Biochemist: The target is CutC, a PF03932 family protein from Micrococcaceae: MEPSTALEIVATSGRCSRTATAAGADRIEACEALELGGITPGPEVLDDILEHRPALGVHALLRSRPGDFHYEDAELRVMERQARRLARSGVDGLVLGALDAGGAVDLEAVARMAAAGLEVNPELEITMHRAIDASADPVASVTQLLALGIHRVLTSGGRDAAGEGLEVIARMAQAAAGRIQIMAGGGMRAQDIGPARGAGAAAVHFSAKTHYAGTIRVSEQQVRQLRSTLNALTK

The starting nanobody, numbered sequentially along its chain, is: QWQLVESGGGLVQAGGSLRLSCTASGFTVSDSLSGWYRQTAGNEREWVAFIFIGGITFYADSVKGRFTISRDNAKNTVYLQMNSLKPEDTAVYYCAAWDEVRGRHSWGQGTPVTVSS

Computed backbone of the complex, before any changes:
């Protein structure tokens, strides 16, 4: 019997969150402006999302602007304030990341953003988002993050799509040494779930998106398909 | 069983120093986020300091430059060195540790600190 693999779905509204949860999502990543890669959700949208929690909770994206992950002090101060607000709103985790000019994880910036949330709620889970895929060496980046004891890394193995990055994902899982959960995401397809699990991913992350009336929504059908694929692989 | 035991509190005059200790049993502090909080009567618990697994530290603005959190892994103990104490620092001080792997946490019983003017 293989261990359970968590299904995380991105949601930008309470409607999407309810759709994803009812269709089988274990966790929601809350964000806004998905067409910009996602940014920190505003308080009203977040409150709506939080009304319907899946079993593994709602984790909010902490990313104050699109673009690169090299933040100046003023930007980190903004994200510290956002982290405290998100924690006070009752999220179960924060999803964050930062890189230094050399392409390594900026451990001080990551710790600073995490500490701001943890000071309000020390039970928060911390996930390093796909900034790690922009780092010079994602495997070394996981090793760096061991110093912080964060809970999870979201990665495509440094590639545009996780299915192309499975070797690196496997090396990242080995570097995590059972202390950091590897979540496969970024350009994921349902058929990539099995191989990602085989590489050592303990969770999979999808937007499961469709376009409706000029906007992006969660597709109930896609989430049900992902749930079914996972159920067929785990017993 | 996971336990944290604080010690080192007491009565001290303003401007003085105290060192609080937090000794863990049942788990290893170097594998955990550790921190100090404080609480005055009728108020919510206030964060004071964190020390991460790798040794990175953070402090509340009200204590920066006066308090230092540190860890002695051989003694399985977290410390809070409190210098230049002010009457506003009067509180019950709690240490806490969080085990991210097991999703568990532990709080100490608290050690009272009174700073007299």
């Amino acid at each position: 019997m293989e261990p359970s693999t968590a299904l995380e779905i991105v949601a930008t509204s309470g409607r999407c969150s309810r759709t994803a949860t009812a269709a089988g999502a274990d966790r929601i990543e809350a964000c806004e402006a998905l067409e910009l890669g996602g940014i920190t959700p505003g308080p009203e949208v977040l409150d709506d999302i939080l009304e319907h929690r899946p079993a593994l909770g709602v984790h909010a994206l902490l990313r104050s602007r699109p673009g690169d992950f090299h933040y100046e002090d003023a930007e980190l101060r903004v994200m510290e304030r956002q982290a405290r607000r998100l924690a006070r709103s009752g999220v179960d985790g924060l999803v964050l990341g930062a890189l230094d000019a050399g392409g390594a994880v900026d451990l001080e910036a990551v710790a600073r953003m995490a500490a701001a949330g943890l000071e309000v709620n020390p039970e928060l889970e911390i996930t390093m988002h796909r900034a790690i895929d922009a780092s010079a060496d994602p495997v070394a980046s996981v090793t760096q993050l061991l110093a912080l004891g964060i809970h999870r890394v979201l990665t495509s193995g440094g590639r545009d799509a996780a299915g192309e990055g499975l070797e690196v994902i496997a090396r990242m899982a080995q570097a995590a040494a059972g202390r950091i959960q590897i979540m496969a995401g970024g350009g994921m397809r349902a058929q990539d779930i099995g191989p990602a699990r085989g590489a050592g991913a303990a969770a999979v992350h999808f937007s499961a998106k469709t376009h409706y009336a000029g906007t992006i929504r969660v597709s109930e059908q896609q989430v049900r398909q992902l749930r079914s694929t996972l159920n067929a692989l785990t017993k | 069983q996971w336990q944290l035991v604080e010690s080192g509190g007491g009565l001290v005059q303003a401007g003085g120093s105290l060192r609080l200790s937090c000794t863990a049993s049942g788990f290893t502090v170097s594998d955990s986020l550790s921190g100090w909080y404080r609480q005055t009567a009728g108020n919510e618990r206030e964060w004071v300091a964190f020390i991460f697994i790798g040794g990175i530290t953070f402090y509340a603005d009200s204590v920066k430059g006066r308090f230092t959190i540190s860890r002695d892994n051989a003694k399985n103990t977290v410390y809070l060195q409190m210098n230049s104490l002010k009457p506003e620092d009067t509180a019950v001080y709690y240490c806490a540790a969080w085990d991210e792997v097991r999703g568990r946490h532990s709080w100490g019983q608290g050690t009272p600190v009174t700073v007299s003017s």

All structures and binding effects here are computed, not measured.

What does V to Y at binder position 101 do?

Structural biologist: It is predicted to be helpful. In CDR3, V101 has no stable contact, whereas the longer tyrosine reaches target R179, and aromatic rings often lie well against arginine. This mutant becomes the working design.

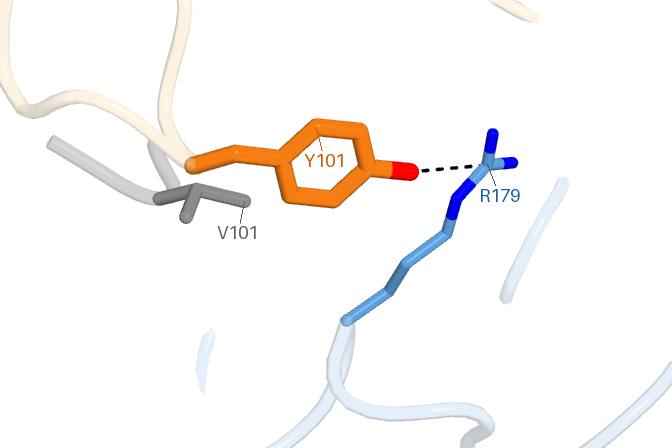
V to Y at position 101 beside target R179, with the old side chain gray, the new one orange and target residues blue. In every panel, a dashed line is a polar contact in that particular model; the description keeps to bonds found in a majority of the models.

Biochemist: And H to L at position 105, also in CDR3?

Structural biologist: That ranks far lower, so H105 stays. Histidine hydrogen-bonds to target E123, which leucine's side chain cannot do; it rests on target P122 instead. Binder W98 also loses P122 and Y101 loses target R179, so the cost may be spread across the loop.

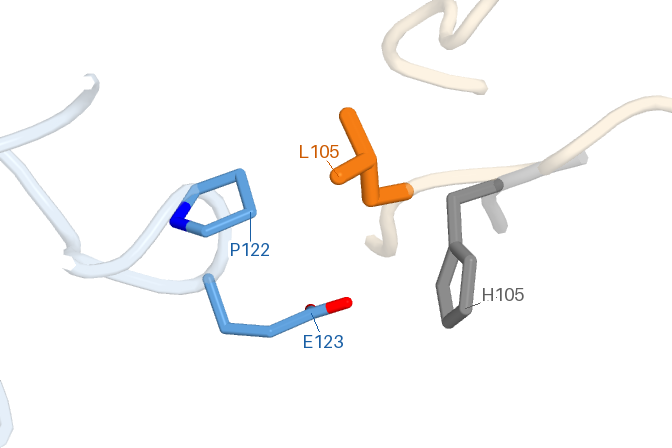
H to L at position 105, with target P122 and E123.

Biochemist: What about I to V at position 56, in CDR2?

Structural biologist: It is a far poorer predicted binder and is dropped. I56 lies against target A111. Valine is only one carbon smaller, but the mutant cannot be placed reliably on the target, so contacts cannot explain the loss.

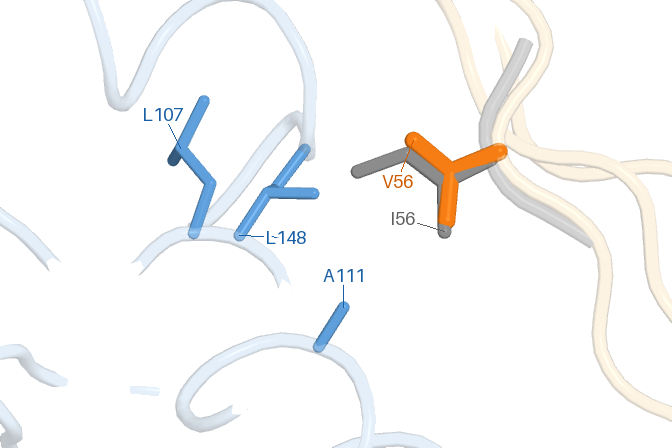
I to V at position 56, laid onto the earlier pose, with target L107, A111 and L148.

Biochemist: How about F to Q at position 58 with W to R at position 98?

Structural biologist: The pair comes out ahead in the prediction, and both are kept. In CDR2, Q58 preserves phenylalanine's packing against target A111, R112 and A115 and adds a hydrogen bond to E108 on that helix. In CDR3, R98 trades tryptophan's packing against target P122 for hydrogen bonds to the backbone of P122 and L124. Other contacts shift too, and this mutant cannot separate the two mutations.

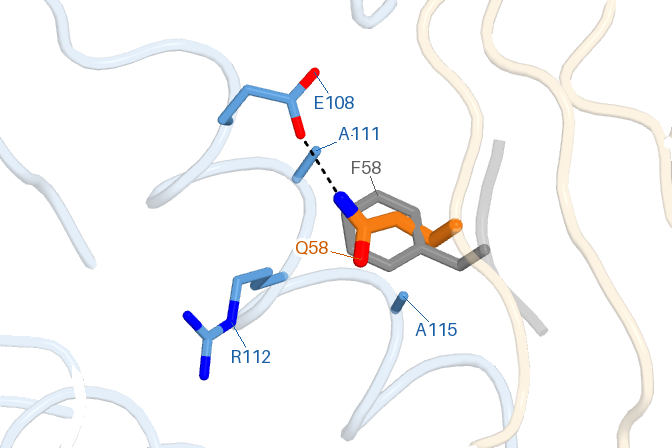
F to Q at position 58, with target E108, A111, R112 and A115.

Biochemist: What happens with E to Q at position 100?

Structural biologist: It ranks higher and joins the working design. The contacts do not explain why: E100 in CDR3 hydrogen-bonds to target H151, while Q100 only grazes target G149 and R179, and binder D31 loses its salt bridge to R179.

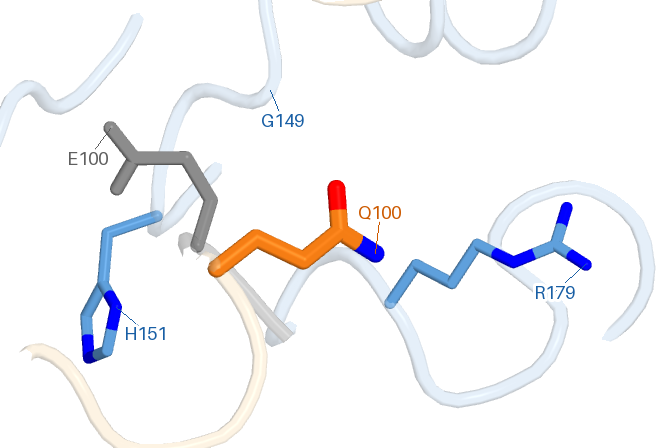
E to Q at position 100, with target G149, H151 and R179.

Biochemist: And G to Q at position 103?

Structural biologist: Predicted affinity is about the same, so glycine stays. G103 in CDR3 just brushes target E123. Glutamine lies against target H151 and hydrogen-bonds to it, but binder L33 loses target L118, perhaps offsetting the gain.

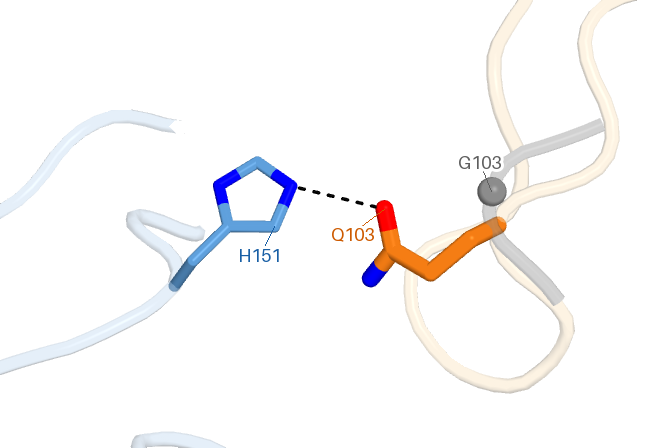
G to Q at position 103, with target H151.

Biochemist: What does G to W at position 54 do in CDR2?

Structural biologist: It is predicted to be very harmful and is set aside. The backbone hydrogen bond to target A147 survives, and tryptophan adds packing against target L146 and A147, so the contacts offer no reason. Possibly the loop needs a backbone shape that glycine adopts more easily.

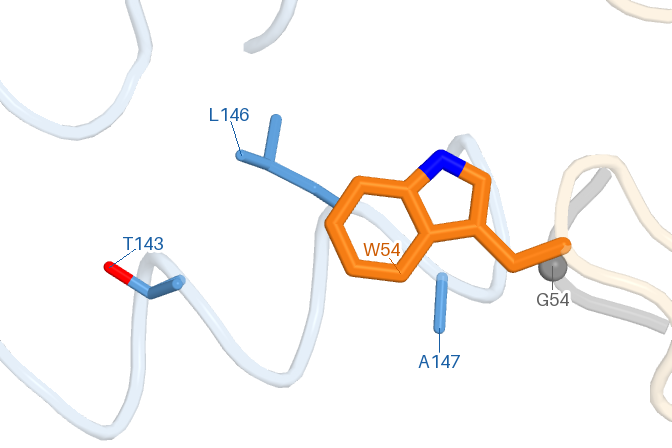
G to W at position 54, with target T143, L146 and A147.

Biochemist: How does H to L at position 105 fare in the current working design?

Structural biologist: Here it is a better predicted binder, and L105 is kept. Leucine gives up histidine's hydrogen bond to target E123 but still packs against P122 and E123, this time with no losses elsewhere. The binder now carries Q58, R98 and Q100, so the reversal probably reflects its changed surroundings.

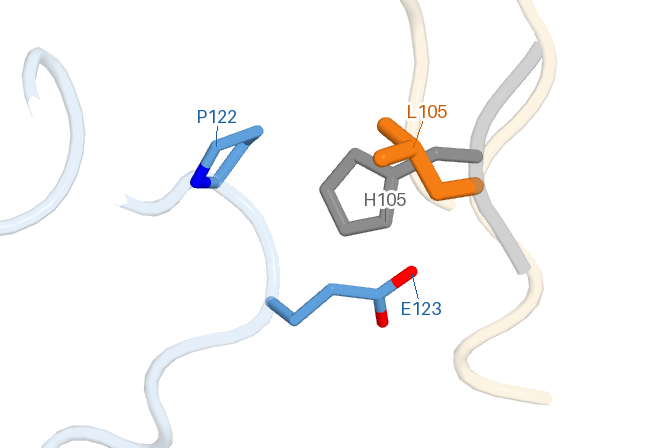
H to L at position 105, with target P122 and E123.

Biochemist: What about F to D at position 52 with G to P at position 103?

Structural biologist: That mutant ranks far lower, and neither mutation is kept. No reliable binding arrangement emerges. F52 in CDR2 normally covers target A111 and L148, a nonpolar patch likely to disfavor aspartate. G103 scarcely meets the target, but proline could distort CDR3, so either may be responsible.

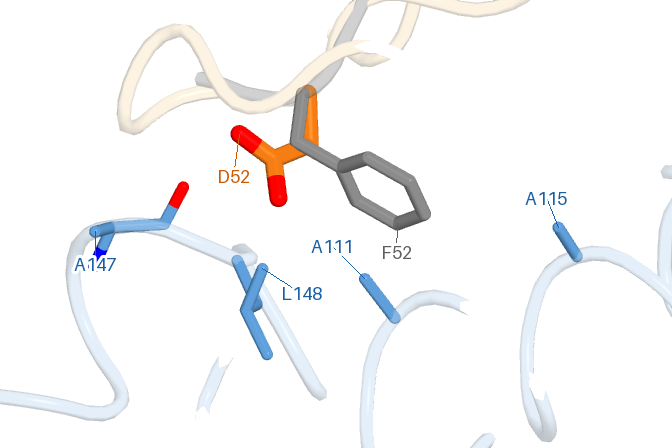
F to D at position 52, laid onto the earlier pose, with target A111, A115, A147 and L148.

Biochemist: And I to G at position 56?

Structural biologist: Predicted affinity is far lower, so I56 remains. Isoleucine now sits against target L107 and L148, while glycine makes no lasting contact. The framework gains contacts elsewhere, but these apparently cannot replace that hydrophobic packing.

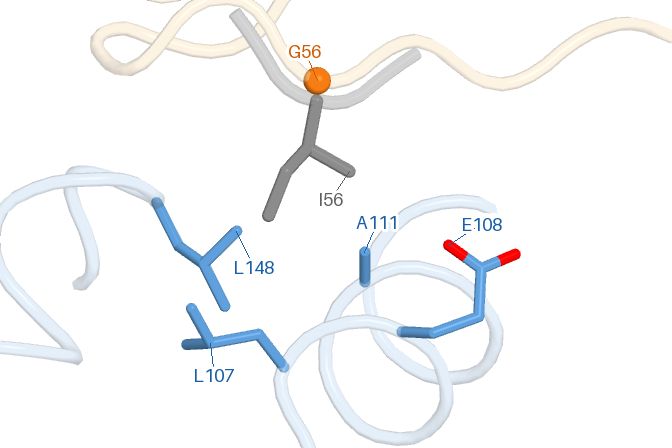
I to G at position 56, with target L107, E108, A111 and L148.

Biochemist: What comes of F to L at position 52 with Q to M at position 100?

Structural biologist: They come out far behind in the prediction and are dropped. L52 still meets target A111 and L148, though binder I56 loses L148. As now modelled, Q100 packs against target G149 and R179 and hydrogen-bonds to the R179 backbone; methionine lacks that bond and lies against target G149 and H151. Either mutation could carry the cost.

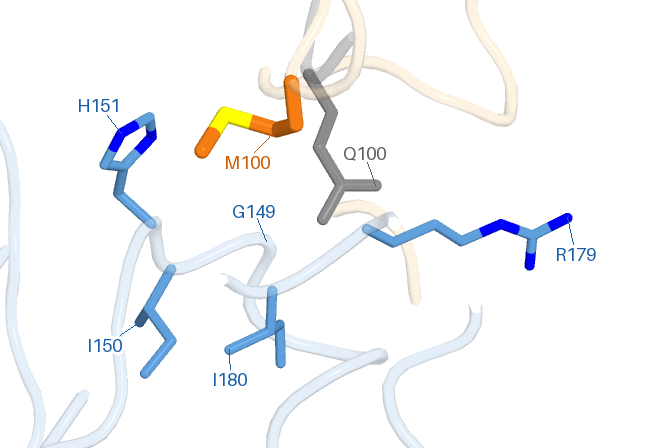
Q to M at position 100, with target G149, I150, H151, R179 and I180.

Biochemist: What about Y to V at position 101, restoring the starting residue?

Structural biologist: It is predicted to be harmless but no gain, so Y101 stays. Tyrosine packs against and hydrogen-bonds to target R179, which valine hardly reaches. That contact seems to matter less in this background.

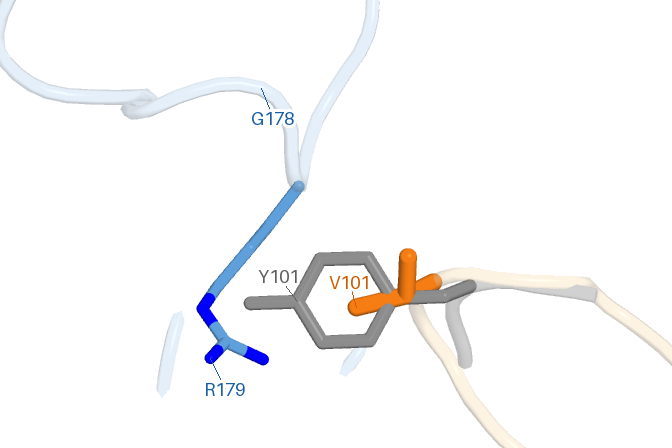
Y to V at position 101, with target G178 and R179.

Biochemist: And R to W at position 98, another reversion?

Structural biologist: This is a poorer predicted binder, so R98 stays. Arginine hydrogen-bonds to the backbone of target P122, E123 and L124, whereas tryptophan only leans on P122. Binder Q100 also loses target R179. The target loop's exposed backbone seems to suit a flexible hydrogen-bond donor.

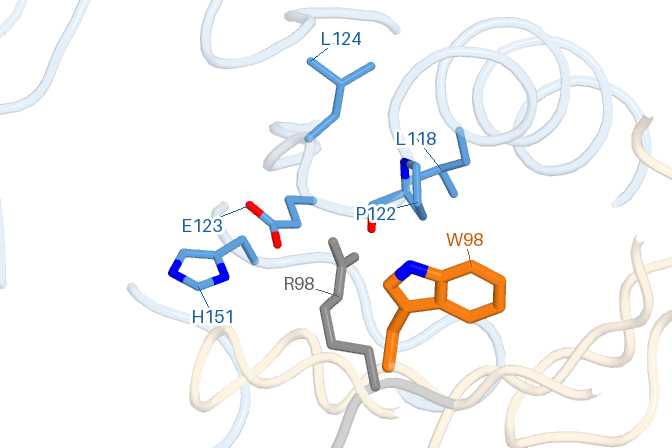
R to W at position 98, with target L118, P122, E123, L124 and H151.

Biochemist: How do F to V at position 50 and I to M at position 56 fare together?

Structural biologist: They rank lower and are not kept. F50 in CDR2 spans target A115, L118 and E119, while valine only skims A115. M56 keeps target L107 but exchanges L148 for E108. Reduced hydrophobic cover is a plausible cause, from either mutation.

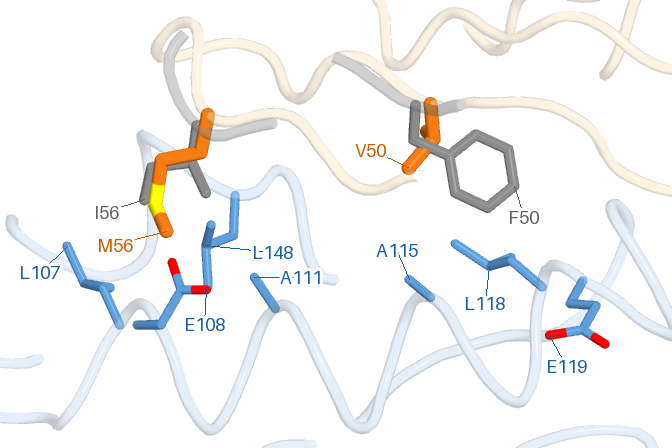
I to M at position 56 and F to V at position 50, with target L107, E108, A111, A115, L118, E119 and L148.

Biochemist: What does Q to D at position 100 do?

Structural biologist: It is predicted to be harmful, so Q100 stays. Aspartate keeps target G149 and forms a salt bridge with R179, but loses glutamine's packing and backbone hydrogen bond there. Glutamate also ranks below glutamine, suggesting that negative charge is unwelcome here.

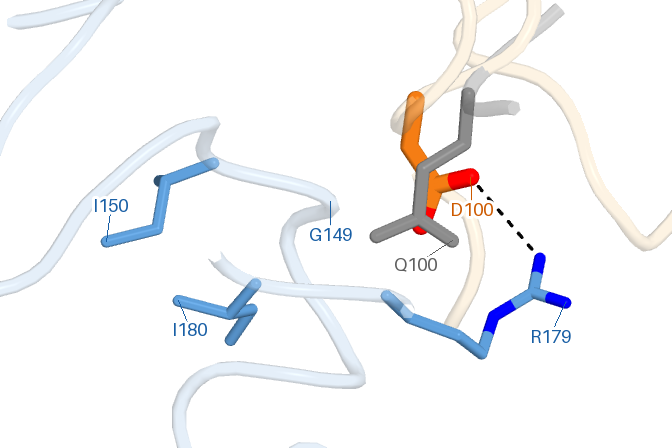
Q to D at position 100, with target G149, I150, R179 and I180.

Biochemist: And Q to L at position 58 with G to Q at position 103?

Structural biologist: Predicted affinity is higher, and both are kept. L58 retains packing against target A111 and R112 but loses A115 and the hydrogen bond to E108. Q103 reaches where glycine cannot, hydrogen-bonding to target H151 and the backbone of G149 and I150. Since Q103 alone makes little difference in an earlier background, neither mutation can take sole credit.

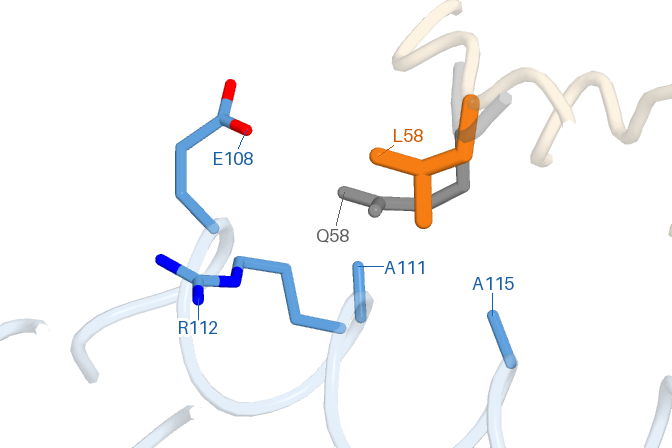
Q to L at position 58, with target E108, A111, R112 and A115.

Biochemist: Which design ranks highest overall?

Structural biologist: That one, a far better predicted binder than the start. It carries L58, R98, Q100, Y101, Q103 and L105: QWQLVESGGGLVQAGGSLRLSCTASGFTVSDSLSGWYRQTAGNEREWVAFIFIGGITLYADSVKGRFTISRDNAKNTVYLQMNSLKPEDTAVYYCAARDQYRQRLSWGQGTPVTVSS

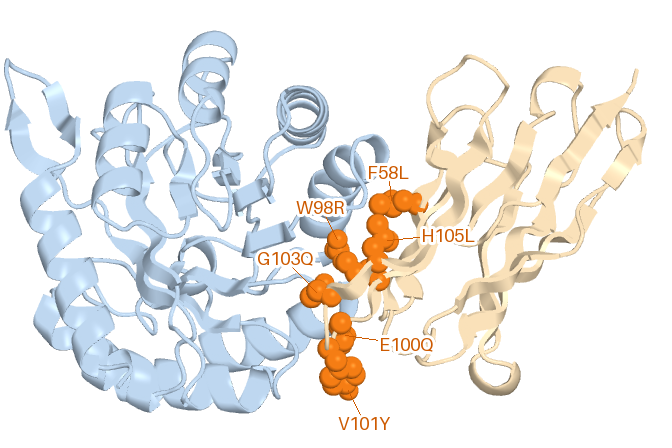
The final complex, with the target pale blue, the binder pale orange and side chains that differ from the start as orange spheres.

Biochemist: So what does this target want from a binder?

Structural biologist: The predictions favor hydrophobic cover on its helices: binder F50, F52, I56 and L58 over target L107, A111, A115, L118 and L148, with framework Y37 and W47 alongside and glycine at position 54 beside target A147.

On the target's loops they favor hydrogen-bond donors from CDR3: R98 toward the backbone of target P122 and L124, neutral Q100 near target R179 and, together with L58, Q103 at target H151. L105 against target P122 helps only in the later background, while Y101 helps early and later seems dispensable.

They disfavor shortening I56, tryptophan in place of G54 or R98, and acidic residues at position 100. Replacing F50 or F52 also looks risky, though that evidence comes only from paired mutations.